# Shaping a nanobody against a CpXC domain

The target is a CpXC domain-containing protein from Chloroflexota.

Target sequence: MIRVTCFRCRRRFELDPVWVGVELQRQRSRGKSPRHFQAHCPACRAINKISVDEMRKDLEAVSEAIAAALAQQEGAEPAPDSPQPSTAS

Starting nanobody, numbered sequentially along the chain: QVQLVESGGGSVQAGGSLRLSCAASGYTLGLLVMGWFRQAPGKEREGVAALRSNGGPTYYADSVKGRFTVSLDNAKNTVYLQMNSLKPEDTALYYCAASHYSTDEFYDPGVYQYWGQGTQVTVSA

Co-folded model of the target and the binder:
């Protein structure tokens, strides 16, 4: 688990490292070299920038799962940068 | 890219039971939280029950504690809501939700990235 304390509201949240690794690799496949992963705080929506280097051990621990997820070649849309519930009434 | 499809809704009389299912498909590896929300006409969407995929405490709204049970079958990527002792006040559109985010406040809809279209539950007096 990648643990984050929001810099603005100080709420704690966690990110799945397999999902983070897949999203970083998708950015690299578009020619980017991200040094940070951007995640909106689910409480206050502030963008938190998490160092890829600081996440390296967490990402390495799930490297096989990341590779397996990428190999499935889902033609799915990228996950949202932040939680966005569907509005229905 | 996660699709959530609810099923199992319907009409029952007060005191009856229903079991809702939510099948997740697409990129389901790494979902950390899954849960059920509901919305009655003219009211705000509220959290009903939620769980963490890796274990730990579940969440239940006070109005459903002891009557509803949320569970997860990881092999089928399916979350269930067993609803017993149903009351007319449980009438609502029930939504399944899931996220790669997790937090202690996972009853908050703001945590959830993916939502189903909803299944109607109607409880007659």
């Amino acid at each position: 688990m990648i643990r984050v304390t929001c810099f603005r509201c100080r709420r704690r949240f966690e990110l799945d490292p397999v999902w983070v690794g897949v999203e970083l690799q998708r950015q690299r496949s578009r020619g980017k070299s991200p040094r940070h992963f951007q995640a909106h705080c689910p409480a206050c929506r502030a963008i938190n920038k998490i160092s890829v280097d600081e996440m390296r051990k967490d990402l390495e621990a799930v490297s096989e799962a990341i590779a397996a997820a990428l190999a499935q070649q889902e033609g799915a849309e990228p996950a949202p940068d932040s939680p966005q519930p569907s509005t229905a009434s | 890219q996660v699709q959530l499809v609810e099923s199992g809704g319907g009409s029952v009389q007060a005191g009856g039971s229903l079991r809702l299912s939510c099948a997740a498909s697409g990129y389901t590896l790494g979902l950390l939280v899954m849960g059920w929300f509901r919305q009655a006409p003219g009211k705000e969407r509220e959290g009903v029950a939620a769980l963490r995929s890796n274990g730990g405490p579940t969440y239940y709204a006070d109005s459903v504690k002891g009557r509803f049970t949320v569970s997860l079958d990881n092999a089928k990527n399916t979350v269930y809501l067993q609803m017993n002792s149903l009351k007319p006040e449980d009438t609502a559109l029930y939504y399944c939700a899931a996220s790669h985010y997790s937090t202690d406040e996972f009853y908050d809809p703001g945590v959830y990235q993916y939502w189903g279209q909803g299944t109607q539950v109607t409880v007659s007096a």

All structures and binding effects here are computed predictions, not experimental measurements.

## CDR1 and CDR3 around the target's V18 and W19

L29, in the binder's CDR1, rests against the target's V18. Does L29S make a better binder? Yes, it is predicted to bind better, and it becomes the current lead. Serine only grazes V18. In CDR3, G110 gains a backbone hydrogen bond to the target's R45, while T103 loses contact with the target's F13. The benefit may come from how the loops settle.

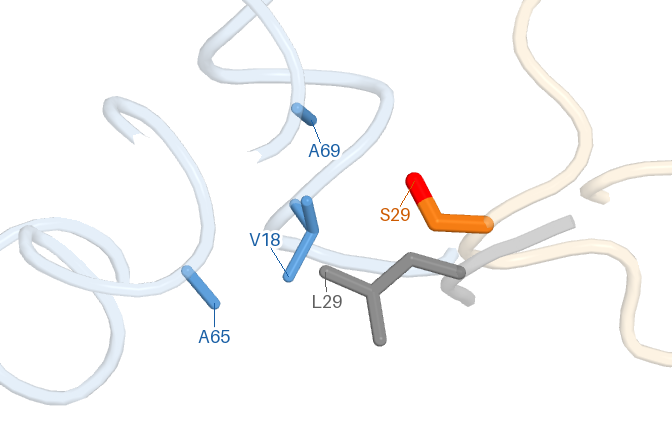
L29S near the target's V18, A65 and A69, with the old side chain in gray, the new one in orange and target residues in blue. Each close-up shows one of several predicted models, with close polar atoms joined by dashes; some don't hold up in repeat predictions, and the text doesn't count them.

The binder's H100, in CDR3, lies against the target's helical W19 and forms a backbone-to-backbone hydrogen bond with its D16. Does H100W weaken binding? Yes, predicted binding is far weaker. No reliable bound arrangement emerges, which suggests that tryptophan cannot reproduce histidine's fit.

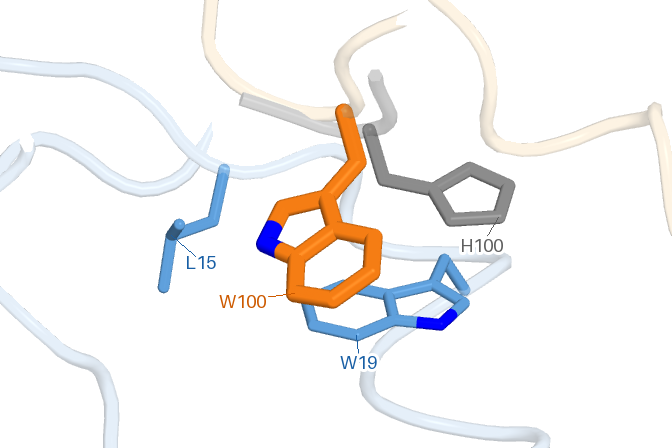
H100W laid onto the earlier design's pose, with the target's L15 and W19.

Y27, in CDR1, touches the target's W19, V22 and Q73. Is the Y27R variant a better binder than the current lead? No, it is predicted to be a poorer one. The binder shifts, T103 regains F13, and the arginine sits against the target's Q73 and R26. Putting two positive charges together probably costs binding.

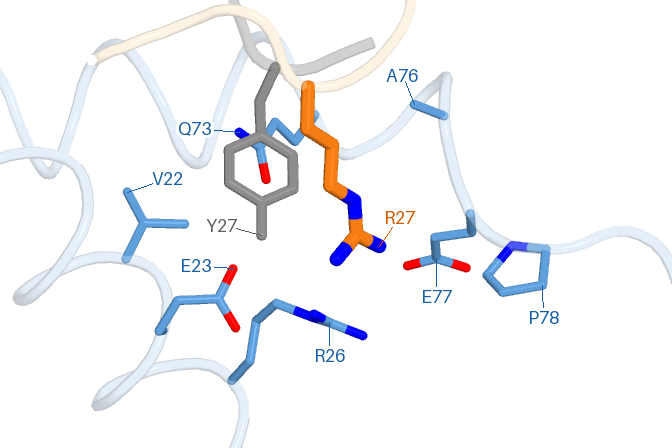
Y27R with target residues including V22, E23, R26 and Q73.

## CDR3 beside the target's P42 and R45

The binder's G110 hydrogen bonds through its backbone to the target's R45. How does G110A fare? Predicted binding is severely impaired, and the model cannot place the binder with confidence. The loop may need glycine's backbone freedom, or lack room for even a methyl group.

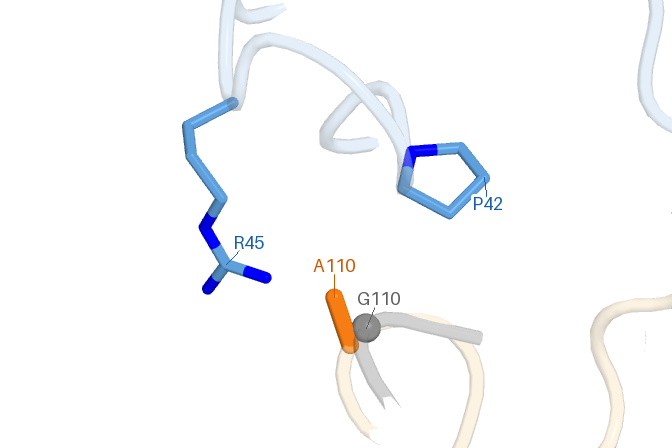
G110A beside the target's P42 and R45.

E105, also in CDR3, makes a salt bridge with the target's R11. Does E105D, paired with G110S at the R45 contact, improve on the current lead? No, the variant is expected to bind much worse. Aspartate keeps the salt bridge, but serine only brushes P42 and R45, without the hydrogen bond, and H100 loses its backbone bond to D16. Given the alanine result, losing glycine is the likelier culprit, though neither mutation is isolated.

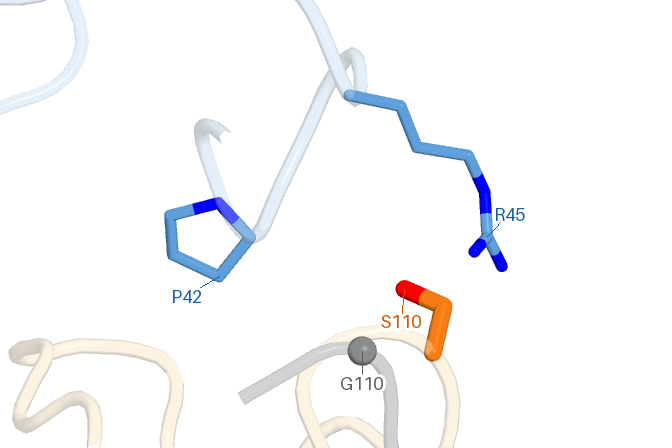
G110S beside the target's P42 and R45.

Would combining H100Y, at the W19 and D16 contact, with G110S, at the R45 contact, weaken binding? Yes, by a wide margin in the prediction, with no dependable pose. Both positions have already proved sensitive, so either mutation could be responsible.

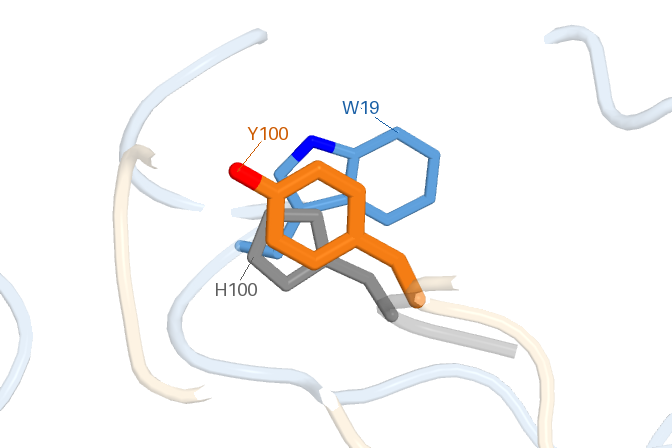
H100Y next to the target's W19.

## The CDR loops along the target's loops and helices

L32, in CDR1, nestles against the target's loop residues M1 and D16. Is L32Q a better binder? No, it is predicted to be far poorer, and no convincing complex forms. A polar amide is probably a bad substitute for leucine beside the greasy side chain of M1.

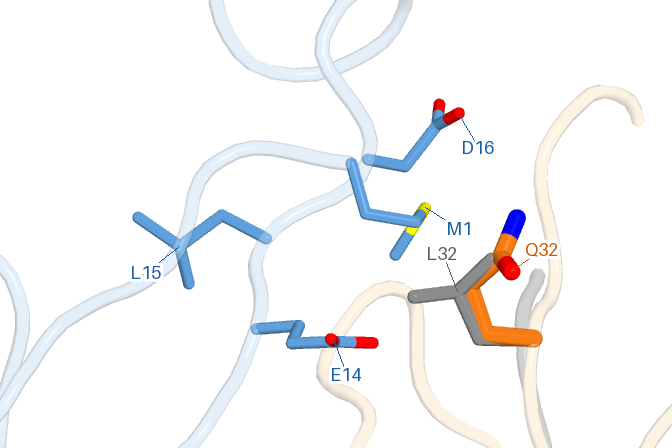
L32Q with the target's M1, E14, L15 and D16.

The binder's Y27 touches W19, V22 and Q73, and its V111, in CDR3, touches the target's P42. What happens with Y27I and V111L together? Predicted binding improves, and this variant becomes the current lead. Isoleucine keeps only the Q73 contact, while leucine stays on P42. Its longer side chain may cover the proline ring better, but the gain cannot be assigned to either mutation alone.

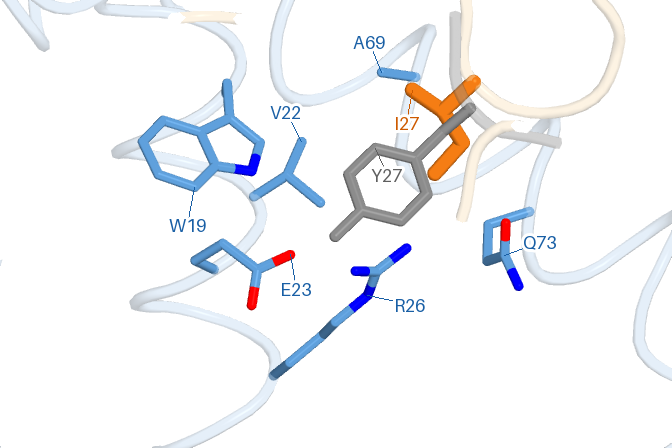
Y27I with the target's W19, V22, E23, R26, A69 and Q73.

Does H100N, a smaller polar replacement for the histidine contacting W19 and D16, give a better binder? No, it is predicted to bind far worse, with no trustworthy placement on the target. Since both larger and smaller residues fare badly, the site seems to need histidine's particular combination of a compact ring and polar nitrogens.

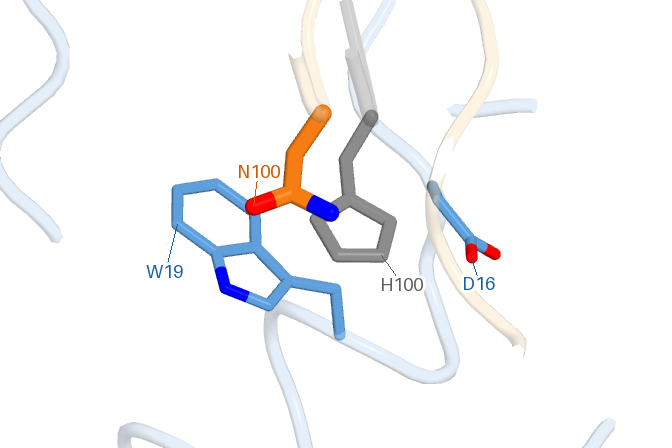
H100N near the target's D16 and W19.

G30, in CDR1, only just reaches the target's D16, and L111 sits on P42. Do G30S and the reversal L111V weaken binding? Yes, predicted binding drops sharply and the pose becomes uncertain. Valine was tolerated in earlier designs, which casts suspicion on the serine, although the pair does not separate their effects.

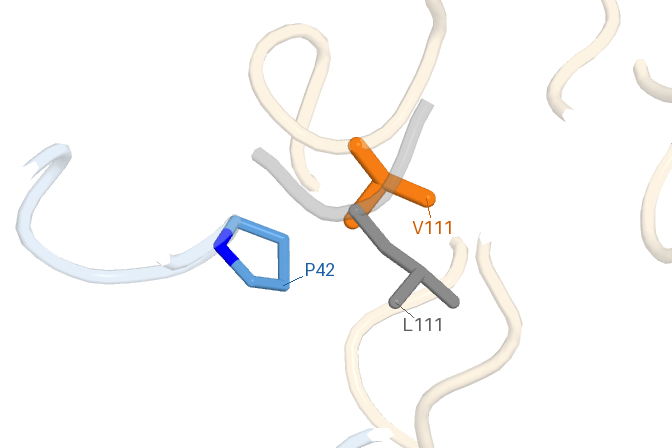
L111V beside the target's P42.

Is G30Y, which puts an aromatic ring where glycine skims D16, better than the current lead? No, it is modelled as a much poorer binder. Tyrosine does reach the target's V18, W19 and A69, so the new contacts do not explain the loss. CDR1 may depend on glycine to hold its shape.

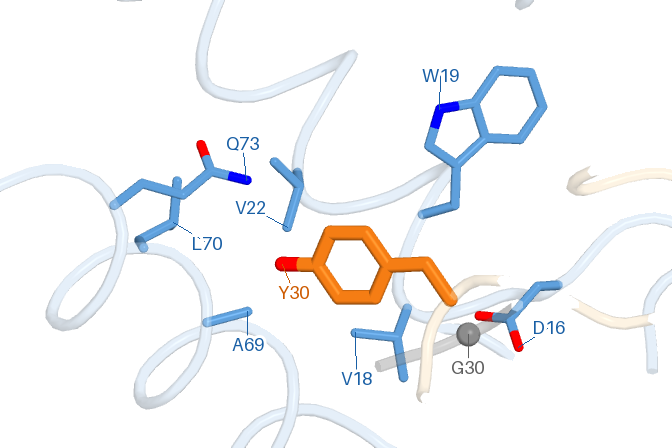
G30Y with target residues including D16, V18, W19 and A69.

In CDR3, H100 contacts W19 and D16, while Q113 lies at the fringe of W19. How does H100F with Q113W turn out? Predicted binding is heavily impaired, and the model finds no reliable way to seat the binder. This fits the other histidine replacements, but the bulky tryptophan at 113 could also contribute.

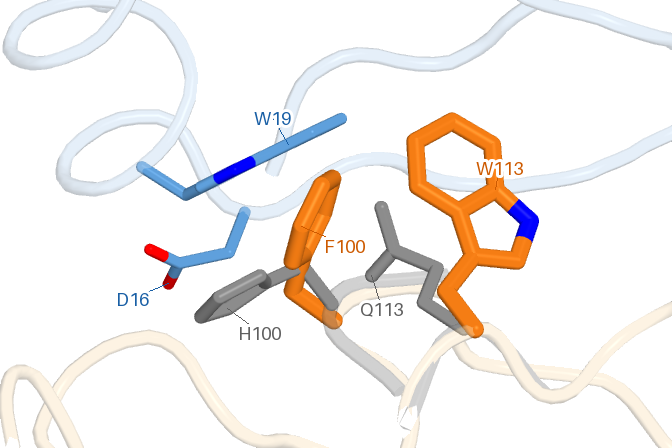
H100F and Q113W laid onto the earlier design's pose, with the target's D16 and W19.

G26, in CDR1, has no consistent contact with the target. Does G26Q bind better? No, it is predicted to be about equal, so the current lead stays. Glutamine makes no lasting contact either, which probably explains the tolerance. Elsewhere, L32 picks up the target's L15 and I27 loses Q73.

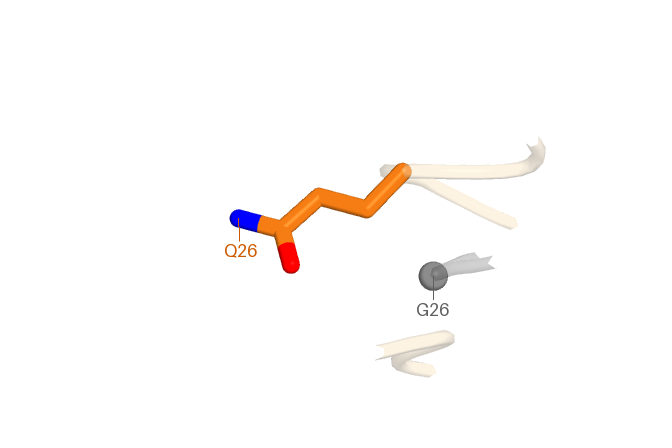
G26Q, with no target residue close enough to be drawn.

The binder's I27 leans on the target's helical Q73. Does I27K make a weaker binder? Yes, a far weaker one in the prediction. Lysine keeps the Q73 contact but also lies against the target's R26, just as arginine did. Repulsion between positive charges is the likely explanation for both.

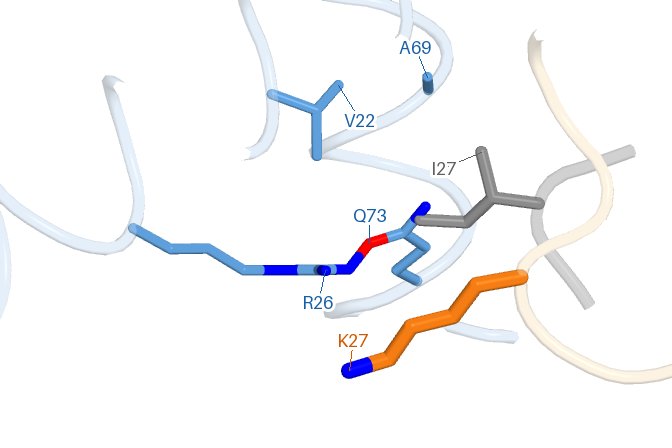
I27K with the target's V22, R26, A69 and Q73.

Is G30A, adding just a methyl group to the glycine at the edge of D16, an improvement on the current lead? No, it is expected to bind worse. Alanine makes a backbone hydrogen bond to D16, the binder's T28 touches A69 and hydrogen bonds to Q73, and S29 settles on V18, while I27 loses Q73. The loop apparently rearranges at a cost the added contacts do not repay, again pointing to a preference for glycine.

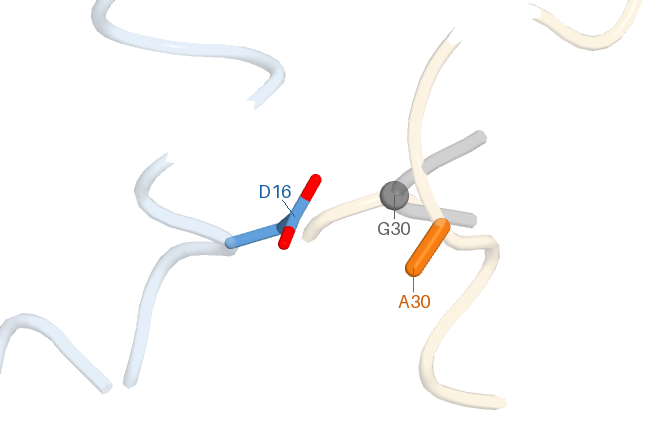
G30A beside the target's D16.

## CDR3 along the target's R11 and F13 strand

In the current lead, CDR3's T103 rests on the target's F13. What does T103S do? Predicted binding improves, and the mutation is kept. Serine retains the F13 contact, and E105 now lies against R11 as well as forming its salt bridge. Removing threonine's methyl group may let the loop sit more snugly along the strand.

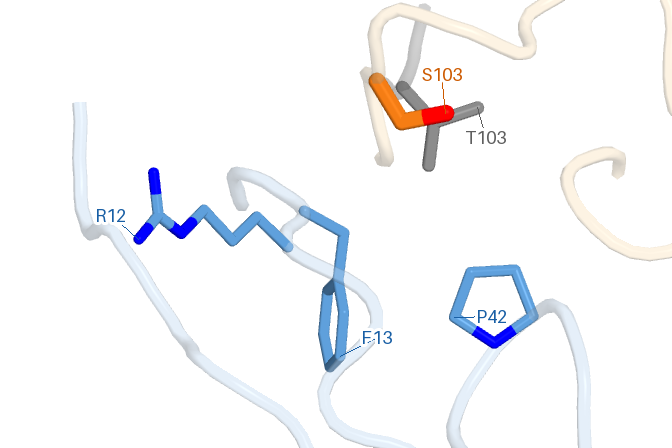
T103S with the target's R12, F13 and P42.

## The whole interface

The best design carries Y27I, L29S, T103S and V111L. It is predicted to bind far better than the starting nanobody, and its modelled interface is confident.

Its sequence is: QVQLVESGGGSVQAGGSLRLSCAASGITSGLLVMGWFRQAPGKEREGVAALRSNGGPTYYADSVKGRFTVSLDNAKNTVYLQMNSLKPEDTALYYCAASHYSSDEFYDPGLYQYWGQGTQVTVSA

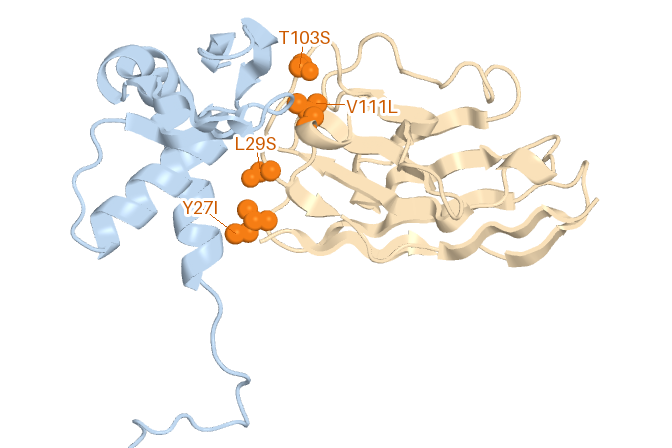
The whole final complex, with the target in pale blue, the binder in pale orange and side chains that differ from the start as orange spheres.

The predictions favor an interface carried mainly by CDR3. The binder's H100 should stay histidine, lying on W19 with its backbone bonded to D16. Y101 covers the target's F13, L15, W19 and P42 and hydrogen bonds to the backbone of H40, while S102 pairs backbone to backbone with E14, though neither was varied. Position 103 does better with a small serine against F13. Acidic residues at 105 and 108 form salt bridges with the target's R11. Position 110 needs glycine beside R45, followed by a hydrophobic residue on P42, leucine in the best design.

In CDR1, the predictions favor an uncharged residue such as isoleucine at 27, against the target's Q72 and Q73, along with serine at 29, glycine at 30 and a nonpolar leucine at 32 beside M1. Position 26 tolerates glutamine without benefit. They argue against a positive charge facing the target's R26, a polar amide at 32, any of the tested replacements for H100, and side chains at 30 or 110, even when those appear to add contacts.